Scientist: A histidine sits at the end of a helix, along from a row of glutamates, on our target, an N-acetyltransferase domain-containing protein. The binder is a nanobody, and both chains are numbered sequentially.

Target: MKLLKPTNEYNEQIMEYREVFLHTDEQPHGSSSLQNFASLDKWFAKVSIQEVGENLPSNRVPSSQFLSIEKGELIGFVNIRHRLNPELLLESGHIGYSVHPNKRRLGYATKQLKLALSEAQKLGLKKVLITCDKANIGSAKTIQKAGGVLENEVVSSNSGEIVQRYWVEI

Starting nanobody: QVQLAESGGGLVQPGGSLRLSCSASGGSGKIFAMGWYRQAPGKQRELVASIVMSSSIYTNYADSVKGRFTISRDNVEKRVYLEMNNLKPEDTAVYYCNARTLDAEYWGQGTQVTVSS

In silico complex, binder last:
């Protein structure tokens, strides 16, 4: 498995990923809100602007967007925020990620998150916040396998769900 | 540019059935999803059913049609079908085929479905 910056080579698989999530009640976390873009050109533009980090709205931080690729196949998305603002510190953390629904329970989520932590280390992060809904046992196990230590739980102002907040030392 | 051709609309009594068909032709781009929307007089166009064309079966239905309507696909022929069973007067509308590509959405001209005694 590799984490790659988005390129037009994967456009058909990116669009397929988007369409699958649009036919579920899940969000494609770690995708820079891919579900909100009818055009991949606009999504690529957003991803590029977020990486550079210039002229961002005051409530946004710079982030790096990755594709998780295994043998030419798009497995998932990873987004790594370069720093936390108050909202990210509370609920969302540094790393958002998702795996294609058809490619789950194959150990890819753990592999993907470990690679994301290596990318976070290259960005100069020493300690990484990763969060999940308490009800999402699979995500909680994935974070724990990657070395996450539970700090606390908060109630999400957006969903009302209980959110677990984990720290990983890198 | 993708062109969409609908067929199968008509007049049917309450409790009856219809099968809509839509074929996609033209254009150079891959189609990722196809589906059916409907618009009754004085209402906004609403989703009826949608299906992913390029992966495993994923479908989305409006709550009002769940259990009565079934969407299916033929990826080779680039066709989508809507089996409409137990039709009600409230299902009376123009039904539009929709297709989504990398760059755009495409719409058919619509086919009238009228459910009346």
């Amino acid at each position: 498995m590799k984490l790659l910056k988005p390129t037009n080579e994967y456009n058909e698989q990116i669009m397929e990923y988007r369409e699958v999530f649009l036919h579920t009640d899940e969000q494609p976390h770690g995708s820079s809100s891919l579900q909100n873009f009818a055009s991949l050109d606009k999504w690529f533009a957003k991803v590029s602007i977020q990486e550079v980090g210039e002229n961002l709205p005051s409530n946004r931080v710079p982030s790096s967007q990755f594709l998780s690729i295994e043998k030419g196949e798009l497995i998932g998305f990873v987004n790594i925020r370069h720093r936390l603002n108050p909202e990210l510190l509370l609920e969302s953390g540094h790393i958002g990620y998702s795996v294609h629904p058809n490619k789950r329970r194959l150990g890819y989520a753990t592999k993907q998150l470990k690679l994301a932590l290596s990318e976070a280390q290259k960005l100069g992060l020493k300690k990484v916040l990763i969060t999940c809904d308490k009800a999402n046992i699979g995500s909680a196990k994935t974070i724990q396998k990657a070395g996450g230590v539970l700090e606390n739980e908060v109630v999400s102002s957006n969903s009302g769900e209980i959110v677990q907040r984990y720290w990983v030392e890198i | 540019q993708v062109q969409l051709a609908e067929s199968g609309g008509g007049l049917v009594q309450p409790g009856g059935s219809l099968r809509l068909s839509c074929s996609a032709s033209g254009g150079s781009g891959k189609i990722f999803a196809m589906g059916w929307y409907r618009q009754a007089p004085g209402k906004q166009r609403e989703l009826v059913a949608s299906i992913v064309m390029s992966s495993s079966i994923y479908t989305n239905y409006a709550d009002s049609v769940k259990g009565r309507f079934t969407i299916s696909r033929d990826n080779v022929e680039k066709r989508v079908y809507l089996e409409m069973n137990n039709l009600k007067p409230e299902d009376t509308a123009v039904y539009y085929c929709n297709a989504r590509t990398l760059d755009a959405e495409y719409w058919g001209q619509g086919t009238q479905v009228t459910v009346s005694s």

How do they meet?

Colleague: The structures and binding changes here are all predictions, not measurements. That histidine, target H23, contacts the binder's S50, V52, Y58 and N60. CDR1 lies against target E12, M15, E16 and E19, while CDR3 reaches E19, N11, M15 and L40.

Scientist: Tell me what Y58Q does to affinity.

Colleague: It lowers predicted affinity sharply. This CDR2 tyrosine rests against target V20, H23 and T24 and hydrogen-bonds to N102. With glutamine, no reliable binding arrangement emerges. Glutamine can hydrogen-bond too, so the ring is probably what is missed.

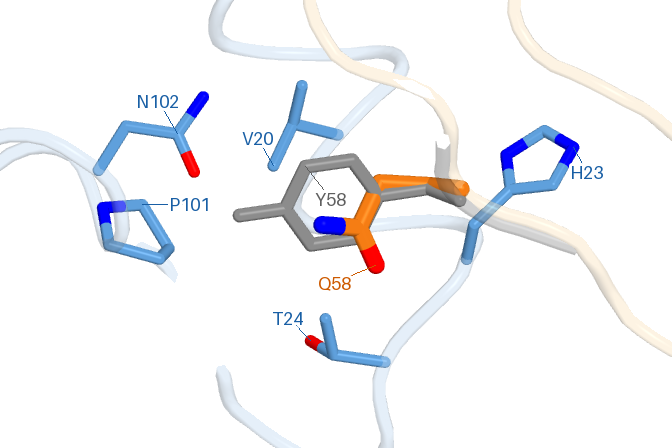
Y58Q overlaid on the baseline pose near target V20, H23, T24 and N102, with the old side chain gray, the new orange and target residues blue. Throughout, dashed lines are the polar contacts of just the one model drawn; only those that persist from model to model count as bonds in the text.

Scientist: Does S50D/T59V/R100E favour binding or disfavour it?

Colleague: It strongly disfavours predicted binding, leaving the docking uncertain. In the baseline, our best design so far, S50 hydrogen-bonds to target H23, T59 grazes it, and R100 forms a salt bridge with target E19. Glutamate could repel E19, but the mutations share the blame.

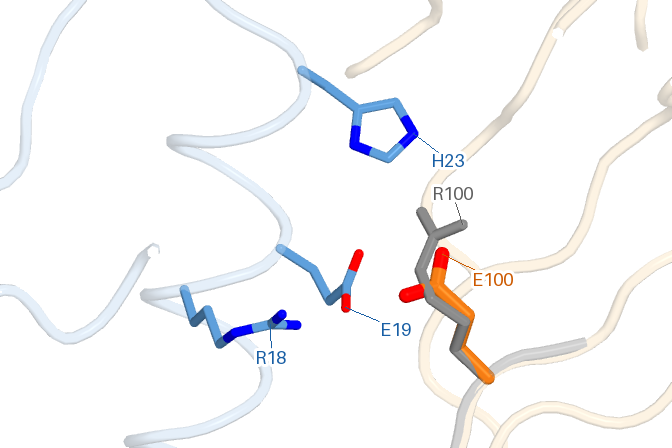
R100E overlaid on the baseline pose near target R18, E19 and H23.

Scientist: Does T101I gain or lose affinity?

Colleague: Neither; predicted affinity is about the same, so the baseline stays. Threonine and isoleucine both merely brush target M15 from CDR3, which may leave extra hydrophobic surface little to do.

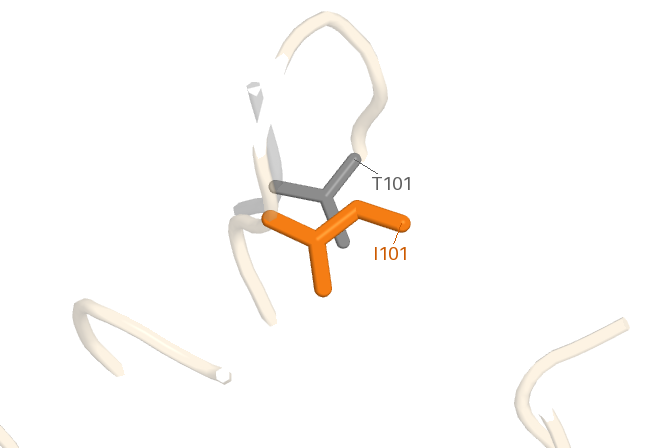
T101I, with no target residue close enough to draw.

Scientist: How does S55D change binding?

Colleague: It boosts predicted binding and joins the baseline. Neither serine nor aspartate at this CDR2 position holds a steady contact with the target, so the contacts don't explain the gain.

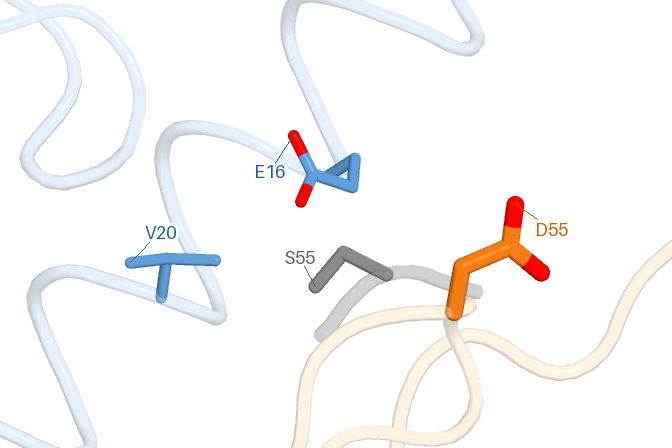
S55D near target E16 and V20.

Scientist: Rank T101I against this new baseline.

Colleague: The baseline is predicted to bind much more strongly. Either side chain still only skims target M15. A previously neutral mutation is now costly alongside S55D, with no visible cause.

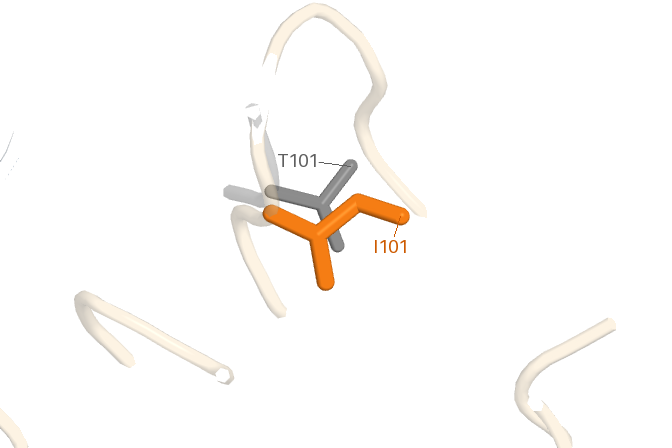
T101I, with no target residue within drawing range.

Scientist: What does S50Y/V52K/T59L do to affinity?

Colleague: It lowers predicted affinity steeply, and the binder finds no convincing fit. V52 nestles against target E19, V20 and H23, with S50 bonded to that histidine and T59 at its edge. Larger side chains may crowd this patch, though none is tested alone.

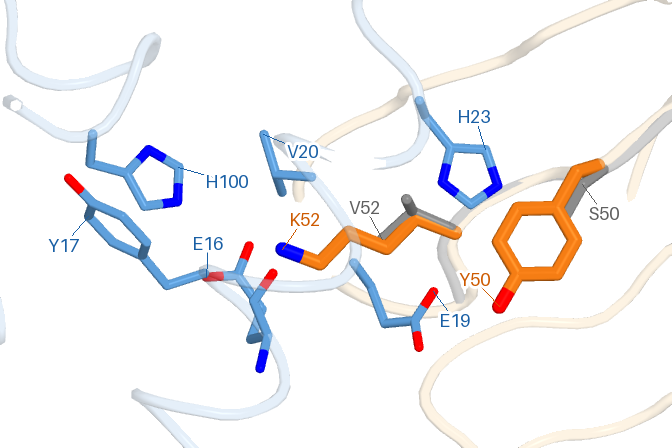
V52K and S50Y overlaid on the baseline pose near target E19, V20 and H23.

Scientist: Does I51L favour binding?

Colleague: It does in the prediction, and is carried forward. Both residues hydrogen-bond to target H23 through the backbone. Elsewhere, binder R100 gives up its E19 salt bridge, settles against target M15 and A38, and bonds to the A38 backbone. The benefit may therefore be indirect.

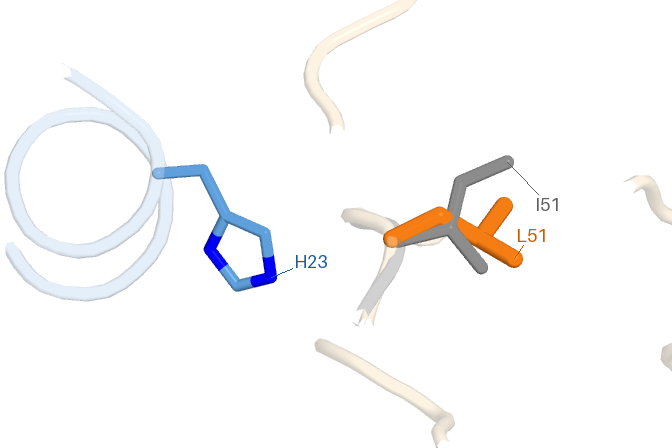
I51L beside target H23.

Scientist: Does F32R gain or lose affinity?

Colleague: It loses a great deal of predicted affinity, with no dependable placement. In CDR1, F32 covers target E12, M15 and E16. Arginine might seem to suit those glutamates, but the methionine and their carbon stems apparently prefer a nonpolar partner.

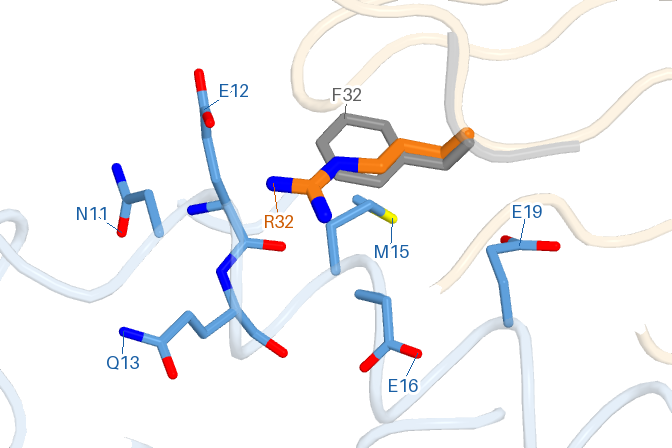
F32R overlaid on the baseline pose near target E12, M15 and E16.

Scientist: How does R100F change binding?

Colleague: It severely erodes predicted binding, and the complex becomes uncertain. R100 lies against target M15, E19 and A38, though near the like-charged R18. Phenylalanine could pack, but offers neither a hydrogen bond to the A38 backbone nor a charge to complement E19, which likely matters.

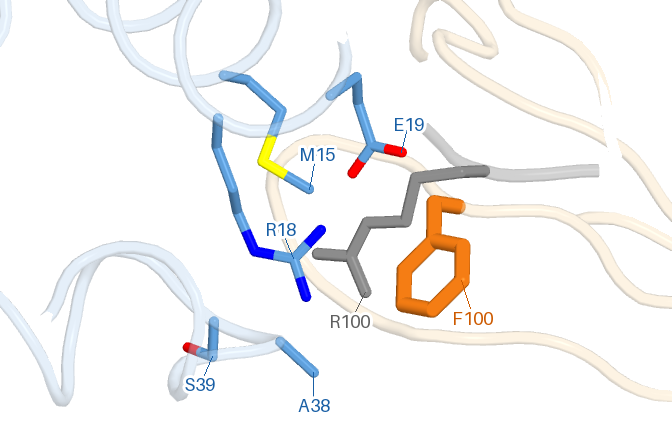
R100F near target M15, R18, E19 and A38.

Scientist: Which binds more strongly, A33N or the baseline?

Colleague: They look equivalent in the prediction, so alanine stays. It touches target E19; asparagine adds a hydrogen bond there and reaches H23. Binder S54 also bonds to target E16, and D55 replaces S56 as a partner for target N102, but R100 loses its packing with M15 and A38. Gains and losses may cancel.

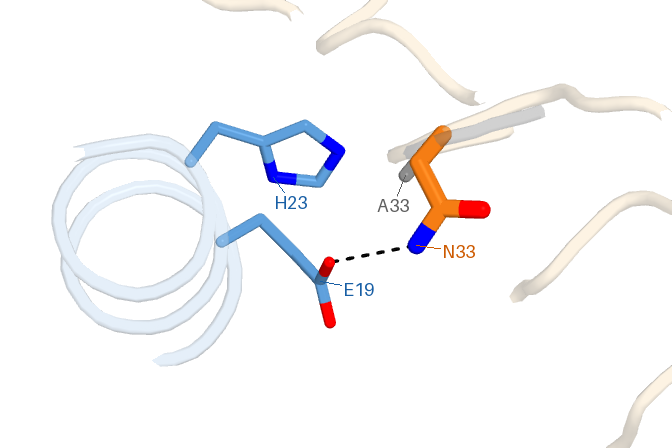
A33N beside target E19 and H23.

Scientist: What does A33V/L51I/Y58V do to affinity?

Colleague: It lowers predicted affinity greatly, with no trustworthy docking. This enlarges the residue facing target E19, reverses an earlier gain and removes the ring over V20, H23 and T24. Given Y58Q, I suspect the ring, without being able to isolate it.

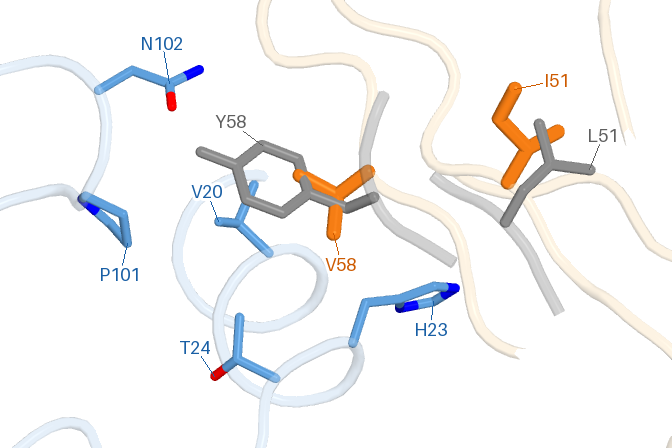
Y58V and L51I near target V20, H23, T24 and N102.

Scientist: Does F32L/T59V/L102R favour binding or disfavour it?

Colleague: It disfavours predicted binding. L32 keeps target M15 but trades E12 and E16 for E19. V59 still grazes H23, and binder R102 touches N11 and M15 as leucine does. R100 loses M15 and its bond to A38, although S54 and D55 gain hydrogen bonds. No single cause stands out.

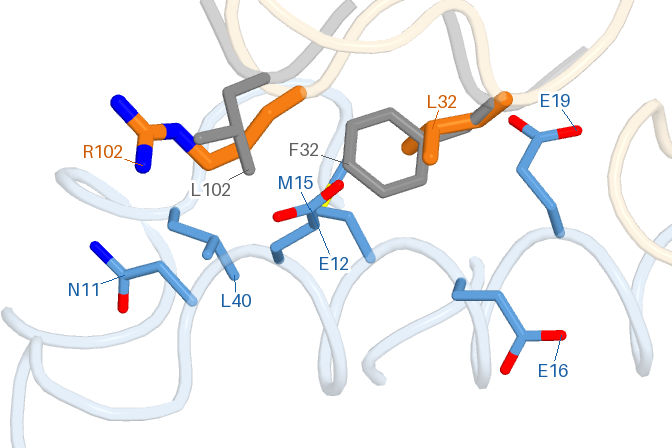
L102R and F32L near target N11, E12, M15, E16 and E19.

Scientist: Does F32D/L51H/L102R gain or lose affinity?

Colleague: It loses heavily in the prediction, and no clear binding mode remains. Aspartate brings negative charge to the ring's place between target E12 and E16, plausibly repelling them. The changes beside target H23 and M15 could also contribute.

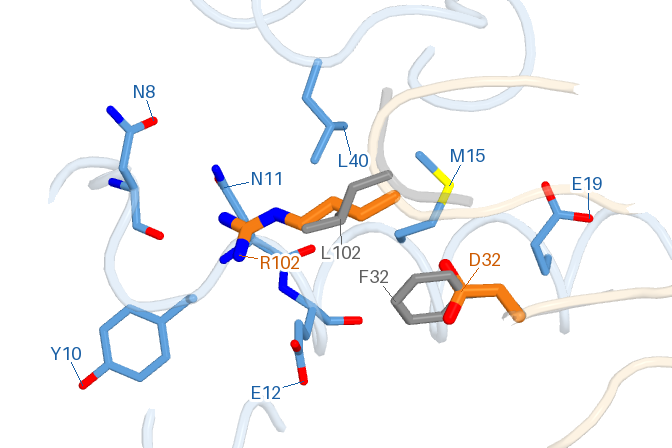
L102R and F32D overlaid on the baseline pose near target N11, E12 and M15.

Scientist: How does S28N/F32I/T101I change binding?

Colleague: It boosts predicted binding, and all three enter the baseline. I32 stays nonpolar against target M15 and E16, exchanging E12 for E19. Neither N28 nor I101 makes a lasting contact. Binder S54 now bonds to target E16 and D55 takes over from S56 at N102, while R100 releases M15 and the A38 backbone. Similar shifts accompany earlier steps that bring no gain, so the cause stays open.

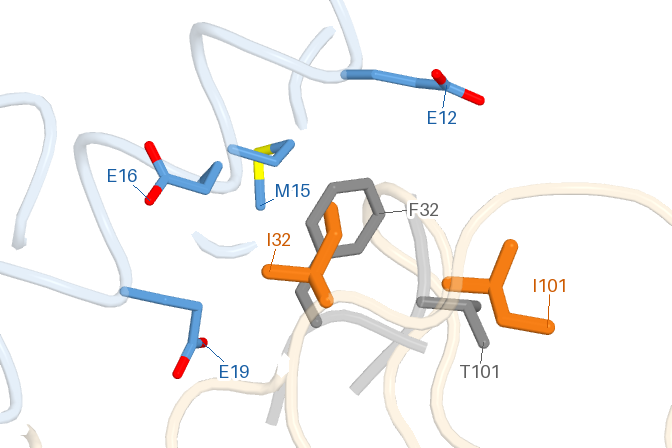
F32I and T101I, with target E12, M15, E16 and E19.

Scientist: Rank S50F/D55L/D103E against that baseline.

Colleague: The baseline is predicted to be far stronger; the variant has no secure fit. S50 and D55 hydrogen-bond to target H23 and N102, which the nonpolar replacements cannot do. In CDR3, D103 lies against target S39 and L40 and bonds to the L40 backbone, where glutamate may be too long. Any of these could matter.

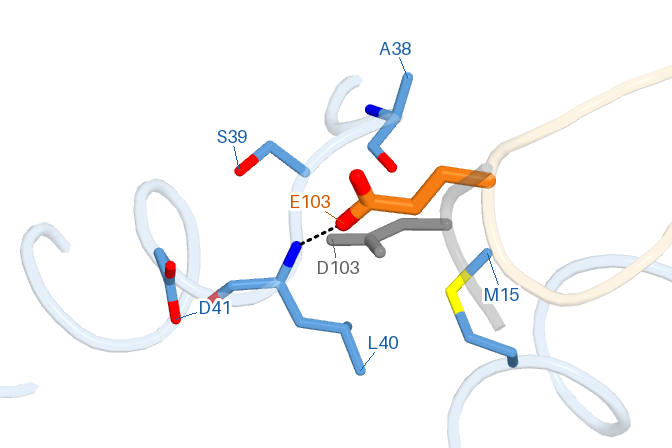
D103E near target A38, S39, L40 and D41.

Scientist: What does V52N do to affinity?

Colleague: It lowers predicted affinity drastically, leaving the binder's position unresolved. Asparagine is close to valine in size but polar, so the patch formed by target E19, V20 and H23 seems to need a hydrophobic partner.

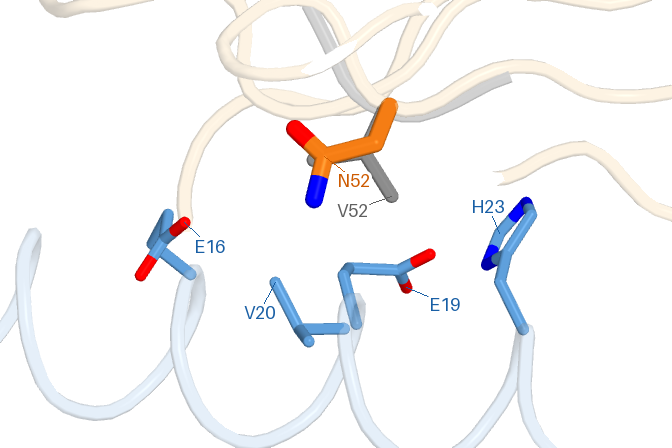
V52N overlaid on the baseline pose near target E19, V20 and H23.

Scientist: Does A33V/L51I/D103Y favour binding?

Colleague: It strongly disfavours predicted binding. V33 adds target H23 to its E19 contact, position 51 only brushes H23 either way, and binder L102 gains M15. Tyrosine, however, abandons aspartate's hold on S39 and L40 and just grazes N11. That is a plausible cause, though not isolated.

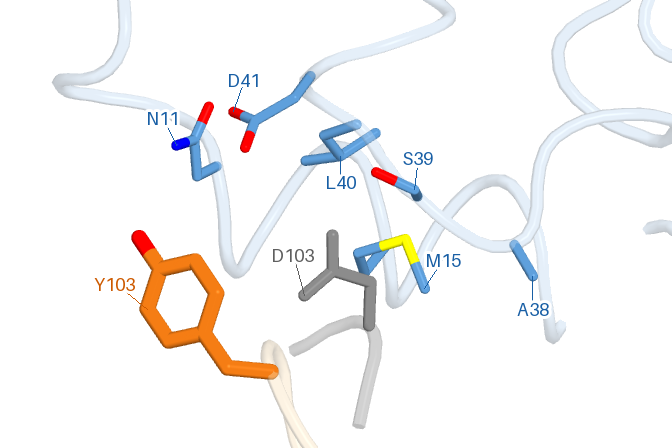
D103Y near target N11, S39 and L40.

Scientist: Does S54H gain or lose affinity?

Colleague: It loses predicted affinity. Histidine still lies against target E16, but hydrogen-bonds to N102 instead. Serine's small hydroxyl, bonded to the glutamate, appears the better match.

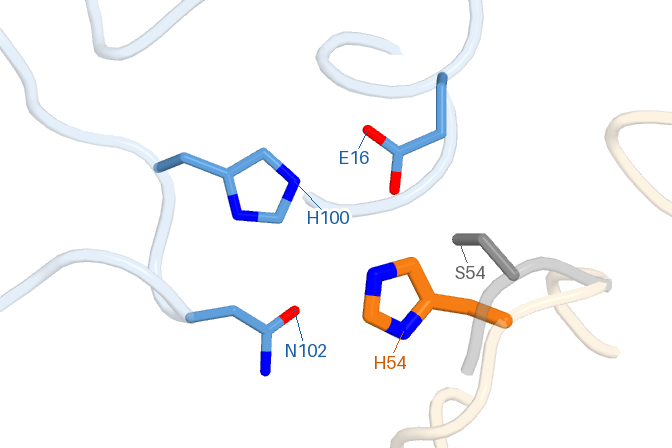
S54H near target E16, H100 and N102.

Scientist: Which design comes out best overall?

Colleague: The one carrying S28N/F32I/I51L/S55D/T101I. It is predicted to bind far better than the start, with a confidently modelled interface in which R100 again forms its E19 salt bridge.

Final nanobody: QVQLAESGGGLVQPGGSLRLSCSASGGNGKIIAMGWYRQAPGKQRELVASLVMSDSIYTNYADSVKGRFTISRDNVEKRVYLEMNNLKPEDTAVYYCNARILDAEYWGQGTQVTVSS

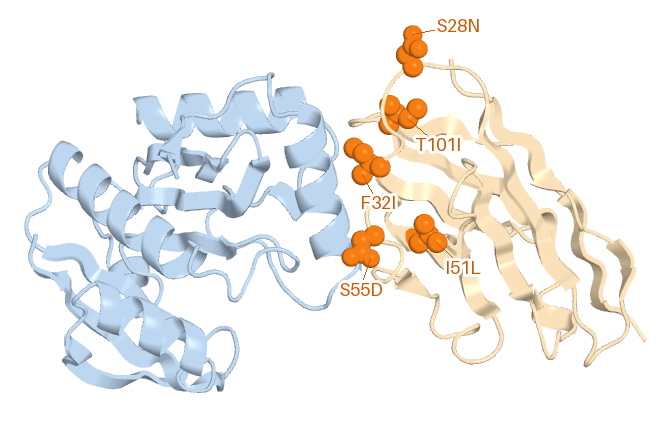
The final complex, with the target pale blue, the binder pale orange and side chains differing from the start as orange spheres.

Scientist: So what does this target want from a binder?

Colleague: The predictions favour nonpolar cover for its helix: isoleucine or phenylalanine at binder position 32 over M15 and E16, valine at 52 against V20 and H23, and tyrosine at 58 across H23 and T24. Around that, they favour R100 facing E19 and short hydrogen-bonding side chains: S54 for target E16, D55 for N102, S50 for H23 and D103 for the L40 backbone. The evidence for the last two comes only from combined mutations. Leucine at 51 also helps, perhaps indirectly.

They argue against charge at 32, polar replacements at 52, losing the ring at 58 or the arginine at 100, and probably bulk at 50, 54 and 103. Even among glutamates, adding positive charge is no substitute for packing.